Editing a minibinder against a PRC-barrel domain protein

An arginine projects from a helix at one side of this site, next to a surface of strands and glycine-rich loops. It belongs to the target, a PRC-barrel domain-containing protein from Methylobacteriaceae, and the binder is a helical miniprotein of 94 residues. All structures and effects on binding described here come from computation, with nothing measured by experiment.

Target sequence: MSDAHMTSAPSHPFIESSRVEGTAVYDANGKQIGVIKRLVIEKVNGNVAYAVTSFRKFIGGSSESHTIPWSYLHYDLGLQGYRTNITEEQLHNAPEFSRRDDHLISGQEWELLAEYYAGPL

Starting binder: SEEELRRELAEVEPIRDLRRHLERAPDEEHFREAAIRNRRAAAFEASQNENPEERRLLFEIAREVVEENMRERGIDDPELLERVEALIREYAAQ

The two are predicted to dock like this:
């Protein structure tokens, strides 16, 4: 687990996954753009690989589900939630497999997703 | 009808998630945290619904879920209810 995800809670280096689920996700401006639905944990090592997150849609209707690498979500004590620099454009252009709610992505898909969000966009 | 729509909306994922977290809370402290956190999540998802009548019903259903679960556990906490209601007003104003 990255120390960046724990910077806003100095006396508690750990958090229960049930308390991460349902937590708000904010953009760089502090506007809520989503909510964490669940965490996906690497079976063998126990690391959190990514979060399935519900995000605001570009067009009205239901929110969109997105698979977000855990390293792009940073806890902000002031917001009592996770902040990300991921933009709506990045979410819109993300690989189709990462936008399906009930899809457990493969190792190959994981590598593609990590490369996507690491890119310059 | 409104009654039929309410039954359908009571089973949507945000409401089911809220209910699940409240039912699984191991103690009153976890319950209070879950009520605020998961009520906020449900309100956010409800606010994305383009149908104003469905949005209103979703807010009402989410409130009812919290109230029922408080009653089932014997929790009488009007400050928690006020905080839950403030979240509804916050999202309804957007």
């Amino acid at each position: 687990m990255s120390d960046a995800h724990m910077t806003s809670a100095p006396s508690h280096p750990f958090i229960e996954s049930s308390r991460v689920e349902g937590t708000a996700v904010y953009d760089a401006n502090g506007k809520q753009i989503g909510v964490i639905k669940r965490l996906v944990i690497e079976k063998v090592n126990g690391n959190v690989a990514y979060a399935v997150t519900s995000f605001r849609k570009f067009i009205g209707g239901s929110s969109e589900s997105h698979t977000i690498p855990w390293s792009y979500l940073h806890y902000d004590l002031g917001l009592q939630g996770y902040r990300t620099n991921i933009t709506e454009e990045q979410l819109h252009n993300a690989p189709e497999f990462s936008r399906r709610d009930d899809h457990l992505i493969s190792g190959q898909e994981w590598e593609l997703l990590a490369e996507y969000y690491a890119g310059p966009l | 009808s409104e009654e039929e729509l309410r039954r359908e909306l009571a089973e949507v994922e945000p409401i089911r998630d809220l209910r699940r977290h409240l039912e699984r809370a191991p103690d009153e402290e976890h319950f209070r945290e879950a009520a605020i956190r998961n009520r906020r999540a449900a309100a956010f998802e409800a606010s994305q619904n383009e149908n104003p009548e469905e949005r209103r019903l979703l807010f009402e259903i989410a409130r009812e879920v919290v109230e029922e679960n408080m009653r089932e556990r014997g929790i009488d906490d009007p400050e928690l209810l006020e905080r839950v209601e403030a979240l509804i007003r916050e999202y309804a104003a957007q």

That arginine is target R19. The binder's third helix runs from there across target G22, V35 and G34 to R56 and S63, while its second helix supplies salt bridges to target E21 and K37. Every edit is made in the binder, and each design is built on and compared with the reference, the top-ranked design up to that point.

1. F44->W enlarges an aromatic residue in the third helix that rests against target Q32, I33, G34 and R56. Predicted affinity increases greatly, and this design becomes the reference. Tryptophan keeps those neighbors and also reaches target V35, F55 and S63, while binder E45 loses touch with V35. Glycine has no side chain, so G34 probably leaves a shallow hollow that the broader ring covers more fully.

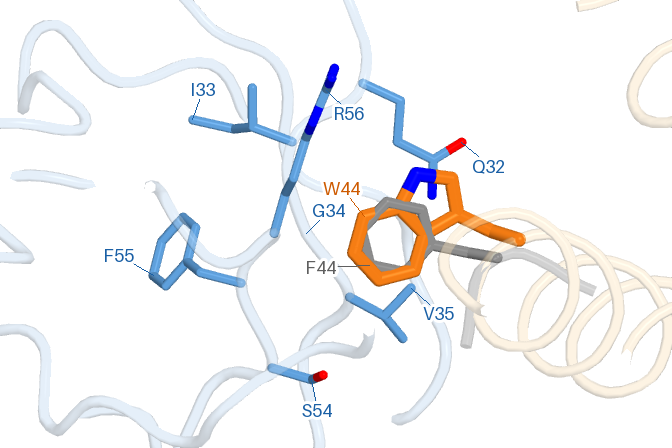
F44->W (old side chain gray, new one orange) beside target G34, V35, F55 and R56 (blue). Only one of the repeated predictions is pictured each time, with dashes for its possible hydrogen bonds; the text follows the consensus of the predictions, so the two can differ.

2. R37->E is paired with E50->L. Binder R37 hydrogen-bonds to the backbone of target S18 and E21 and lies along R19 and G22, while E50 leans on the target loop at G60 and G61. The design ranks far worse, and its position on the target becomes uncertain. Arginine can donate hydrogen bonds to backbone carbonyls, which a glutamate would repel. That is a likely cause, though the loop edit may contribute.

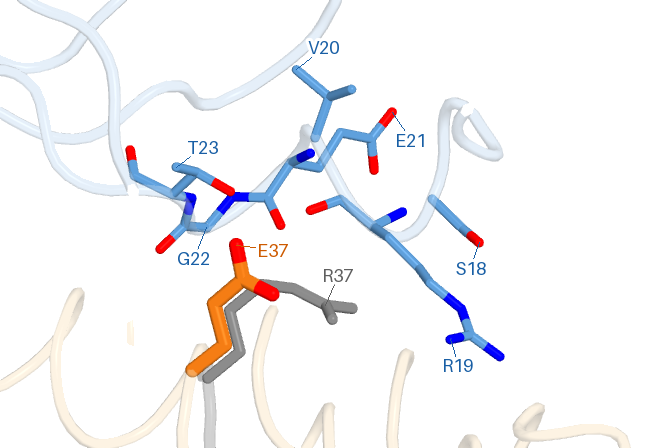
R37->E, overlaid on the earlier design's pose, with target S18, R19, E21 and G22.

3. R37->E now comes with W44->F, changing both the arginine bonded to the target backbone and the ring over target G34. The predicted effect is strongly negative, with no reliable placement of the binder. This is simply the starting sequence plus R37->E, and the start does have a defined interface, so the charge reversal appears sufficient to disrupt it.

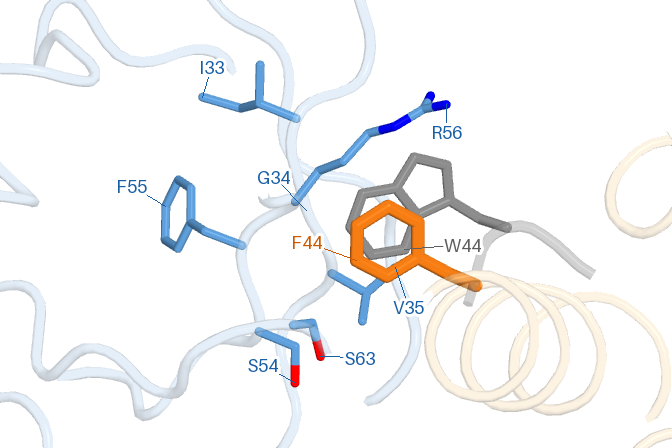
W44->F among target I33, G34, V35, F55 and R56.

4. E13->P and E29->N alter the second and third helices. Binder E13 forms a salt bridge with target K37, close to the like-charged D101, while E29 has no consistent partner. The pair is predicted to destabilize the complex severely, and the model cannot settle on a binding mode. Proline removes the charge and may distort the helix, but its share of the loss is not isolated.

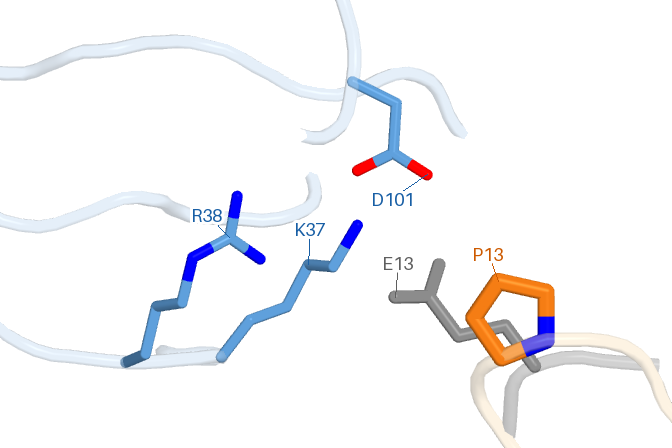
E13->P near target K37, R38 and D101.

5. Q48->E and Y91->I replace a glutamine lying against target R56 and S62 and a fifth-helix tyrosine hydrogen-bonded to target Q32. The design ranks worse. E48 gains a salt bridge with R56, and binder R40 picks up a bond to Q32, but I91 makes no lasting contact and W44 slips away from target F55 and S63. An exposed salt bridge may be poor compensation for that lost packing.

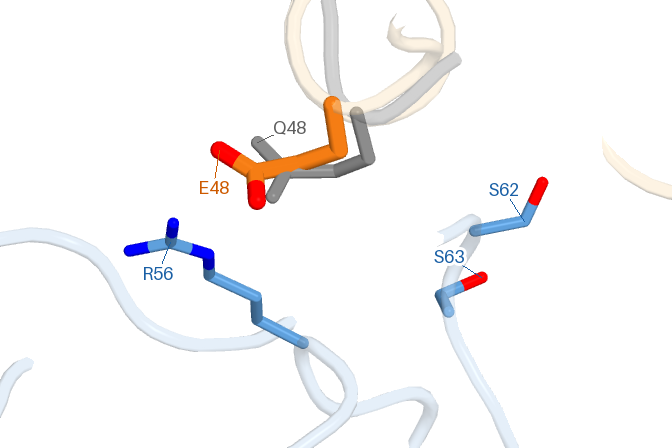
Q48->E beside target R56, S62 and S63.

6. H21->S shortens a histidine that touches and hydrogen-bonds to target E21, and E33->W replaces a glutamate resting against target R19. Predicted affinity decreases sharply, leaving no trustworthy picture of the complex. Serine may be too short to reach its partner, and tryptophan puts neutral bulk where an acid complemented the arginine. Either could be responsible.

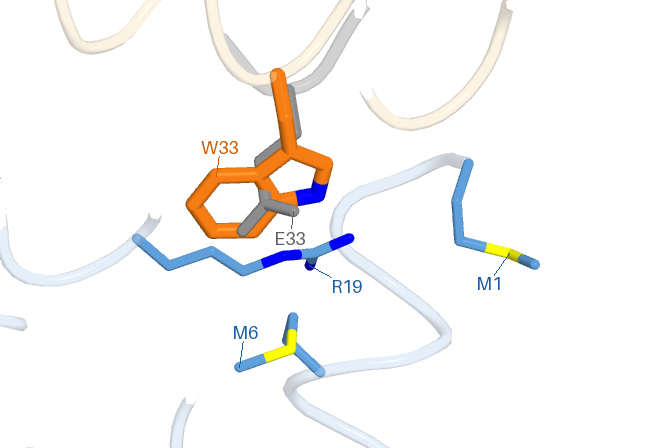
E33->W with target M1, M6 and R19.

7. H30->Y exchanges a third-helix histidine that hydrogen-bonds to target E16. The edit is expected to hurt binding. Tyrosine bonds to target S18 instead and lies against R19; binder H21 also meets S18, while binder E33 loses contact with R19. In this setting, the new contacts apparently do not repay those given up.

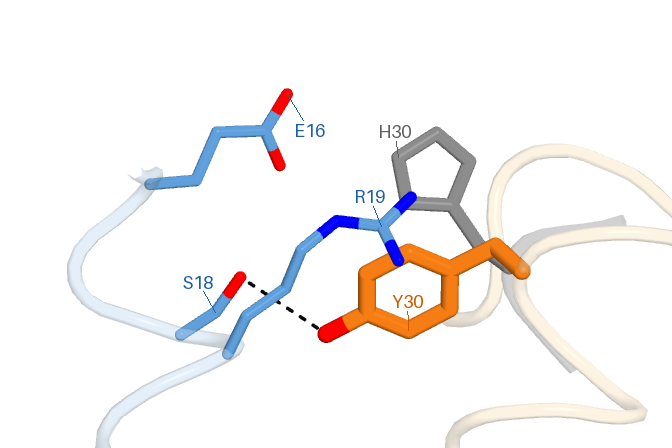
H30->Y next to target E16, S18 and R19.

8. E13->N and E29->L neutralize the partner of target K37 and a glutamate without a regular contact. The predicted effect is large and negative. N13 hydrogen-bonds to target D101 but gives up the salt bridge, and L29 finds no partner. Binder E45 regains target V35, while E33 parts from target R19. Removing acids near K37 and R19 plausibly costs more than relieving repulsion with D101 saves.

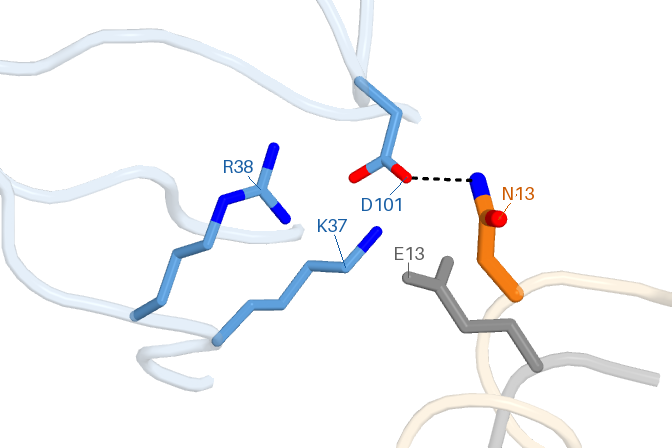
E13->N with target K37, R38 and D101.

9. E28->L changes a third-helix glutamate that has no persistent contact with the target. The design ranks worse. Leucine makes none either, so the contacts do not explain the decline.

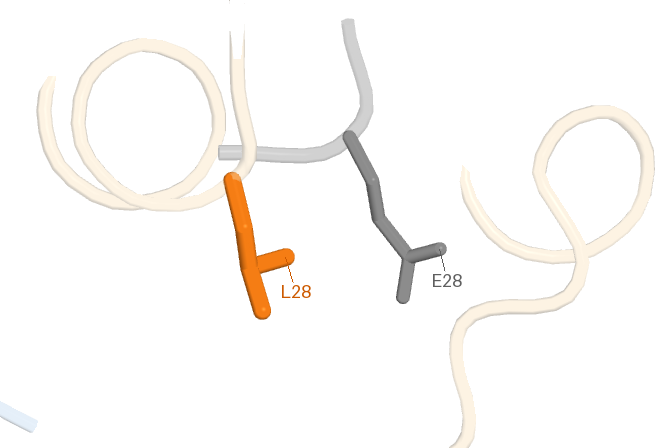
E28->L, with no target residue near enough to show.

10. S1->G trims the binder's first residue, which lies away from the interface. Predicted affinity decreases. Glycine also stays clear of the target, and although binder Q48 loses contact with target R56, nothing evident links that shift to the edit.

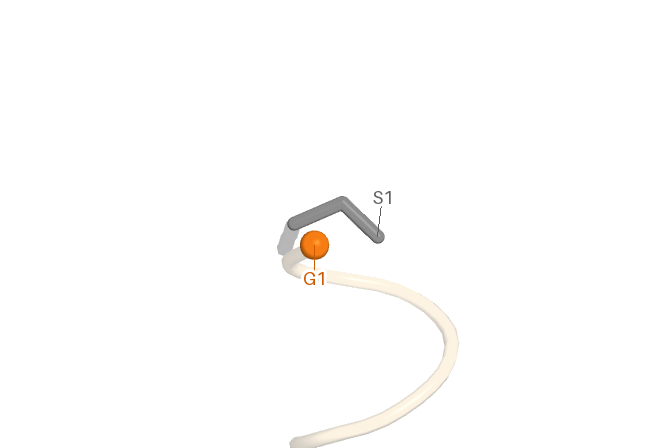
S1->G, with no target residue in range.

11. E29->L and E33->Q remove two acids one helical turn apart. Of the two, only E33 regularly touches the target, at R19. The edits are expected to hurt badly, and the binder's placement is left in doubt. Glutamine nearly preserves the shape of glutamate, which suggests a need for negative charge near R19, though a penalty from leucine itself is also possible.

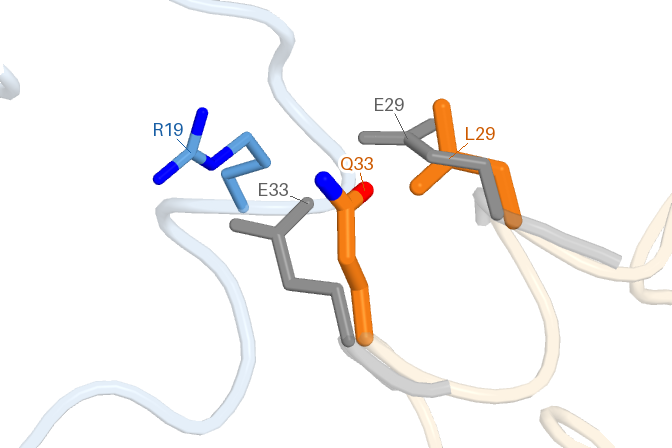
E33->Q and E29->L near target R19.

12. H30->Y returns together with N38->Q. Binder H30 bonds to target E16, while N38 only grazes target E21 and G22. The design ranks better and becomes the reference, carrying both edits forward. Q38 hydrogen-bonds to the backbone of target E21. Y30 bonds to target S18 and lies against S18 and R19, and binder H21 shifts its packing from E21 to S18. Because H30->Y alone ranks worse, N38->Q makes the difference, either by itself or in cooperation with tyrosine. Its extra methylene probably brings the amide within reach of the backbone.

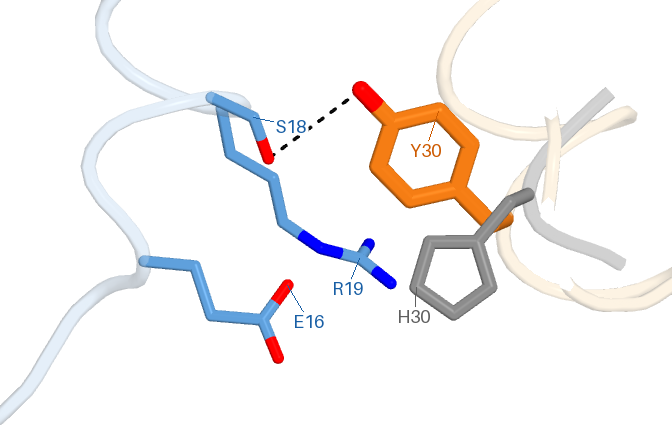
H30->Y alongside target E16, S18 and R19.

13. Y30->M replaces the ring against target S18 and R19, and E45->D shortens an acid that now hydrogen-bonds to target S54 and S63. Together they are predicted to destabilize the complex markedly. M30 holds no contact, D45 keeps only S63, and the salt bridge that binder E29 makes with R19 in the reference disappears. Methionine lacks the ring and hydroxyl, and aspartate has less reach, so both may contribute.

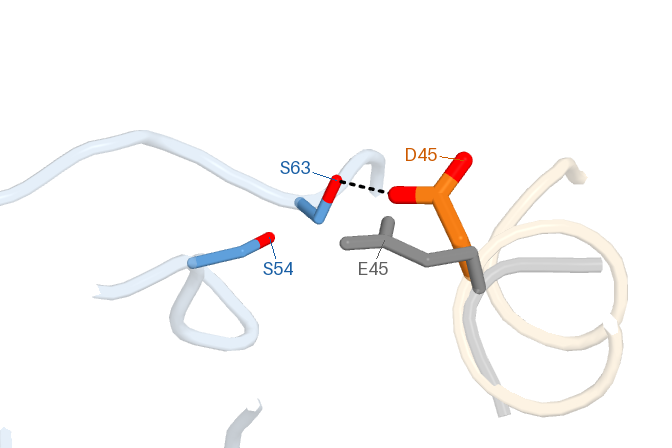
E45->D beside target S54 and S63.

14. R39->T and R89->A remove arginines from the third and fifth helices, neither in regular contact with the target. The predicted effect is positive, and this design is the new reference. The replacements make no lasting contacts either, so the interface offers no explanation. A more negative binder might suit the site's basic residues, but that is conjecture.

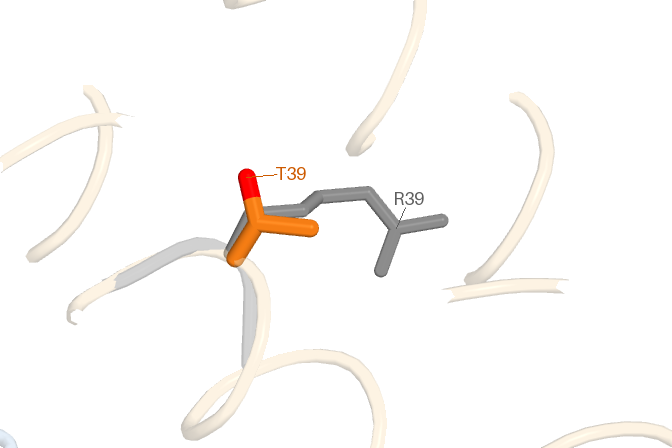
R39->T, with no target residue close enough to appear.

15. A41->E alters a small third-helix residue nestled against target G22 and V35. The design ranks far worse, and no dependable binding arrangement emerges. The helix approaches the target closely here, so glutamate probably both crowds the gap and buries a charge against a nonpolar surface.

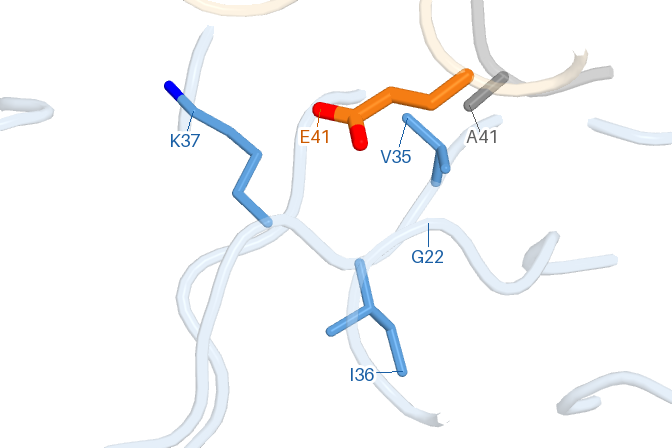
A41->E facing target G22, V35, I36 and K37.

16. E13->D shortens the partner of target K37, and E50->L replaces a loop residue that now touches target G61 and bonds to its backbone. Predicted affinity decreases. D13 loses the salt bridge yet remains near the like-charged target D101, and L50 loses the loop. Binder D17 and E45 pair with K37 instead, but E45 gives up target S63, and W44 gives up S54 and S63. The substitute bridges seem to come at the expense of the central fit.

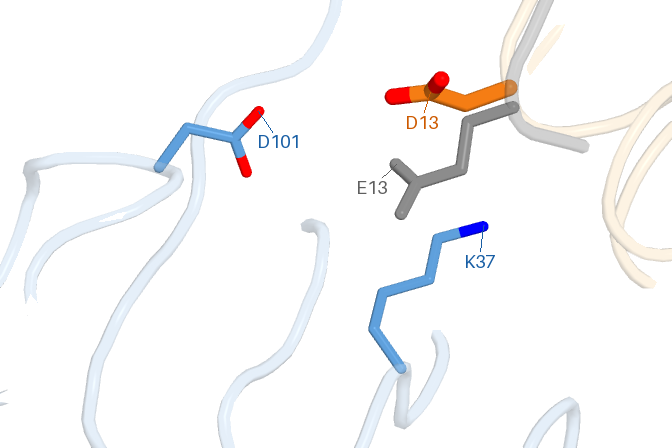
E13->D with target K37 and D101.

17. R37->Y and Q38->E change neighbors that both bond to the target backbone, R37 at S18, R19 and E21, and Q38 at E21. The design ranks far worse, and its docking is too uncertain to interpret. Tyrosine cannot reproduce arginine's spread of hydrogen-bond donors, and glutamate loses the amide donor while adding charge near an acidic target residue. Both are plausible causes.

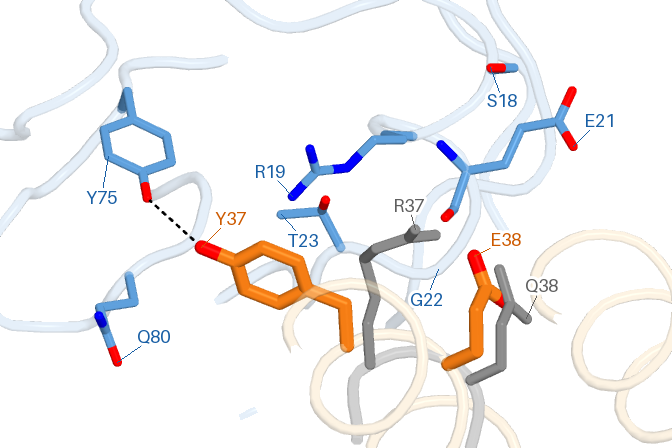
R37->Y and Q38->E near target S18, R19, E21 and G22.

18. E29->I replaces a salt-bridge partner of target R19, and Q48->L changes the residue against target R56 and S62. The pair is expected to hurt binding. L48 keeps those contacts, including a backbone-to-backbone bond with S62, and adds target S63. I29 makes none, however, and binder Y30, R37 and Y91 lose some hold on target S18, R19 and Q32, respectively. This points toward the lost acid, without isolating it.

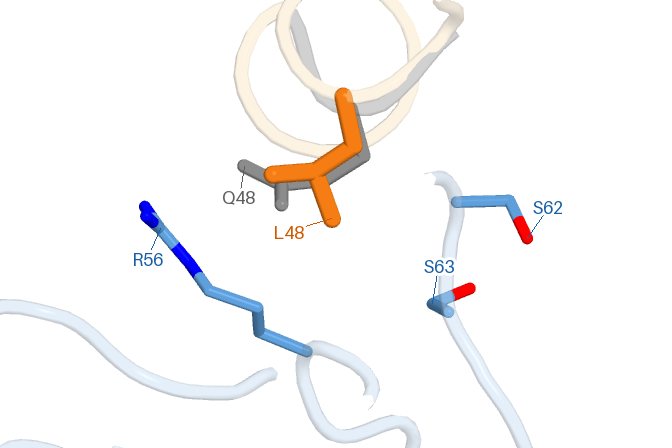
Q48->L against target R56, S62 and S63.

19. R37->Y alone replaces the arginine that bonds to the backbone of target S18, R19 and E21. Predicted affinity decreases steeply. Tyrosine merely brushes target G22. Binder E29 loses its bridge to R19 and Q48 leaves target S62, while E50 gains contact with target G60. These widespread changes suggest that arginine's hydrogen bonds help position the whole helix.

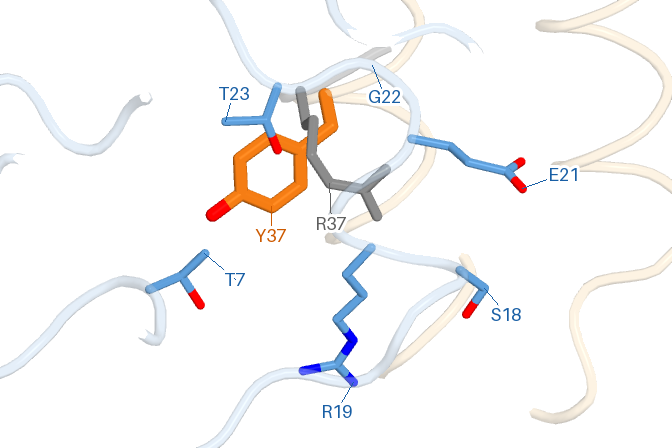
R37->Y with target S18, R19, E21 and G22.

The best overall is design 14, which carries F44->W, H30->Y, N38->Q, R39->T and R89->A. It ranks far better than the start, and its interface is predicted with confidence.

Final binder: SEEELRRELAEVEPIRDLRRHLERAPDEEYFREAAIRQTRAAAWEASQNENPEERRLLFEIAREVVEENMRERGIDDPELLERVEALIAEYAAQ

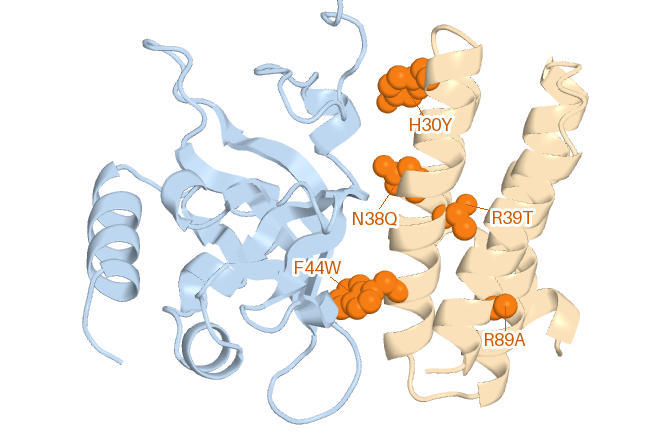
The final complex, with the target pale blue, the binder pale orange and side chains that differ from the start as orange spheres.

The predictions favor a binder whose third helix carries most of the interface. Position 44 calls for tryptophan, spread between target Q32 to V35 and S54 to R56. Position 37 calls for arginine to bond to the backbone of target S18, R19 and E21, and position 41 for a small side chain over target G22 and V35. Glutamine at 38 adds a backbone bond, and tyrosine at 30 is favored only in its company.

Around this core, the evidence comes from paired edits and is less certain. It favors binder E29 and E33 facing target R19, E13 reaching target K37, and H21 bonding to target E21. It also supports keeping binder E45 by target S54 and S63, Q48 by R56 and S62, E50 by G61, and Y91 by Q32.

The predictions argue against glutamate or tyrosine at 37, a bulky charged residue at 41, and shortening or neutralizing the interface acids. They also give no reason to prize a new salt bridge that comes with looser packing around binder W44.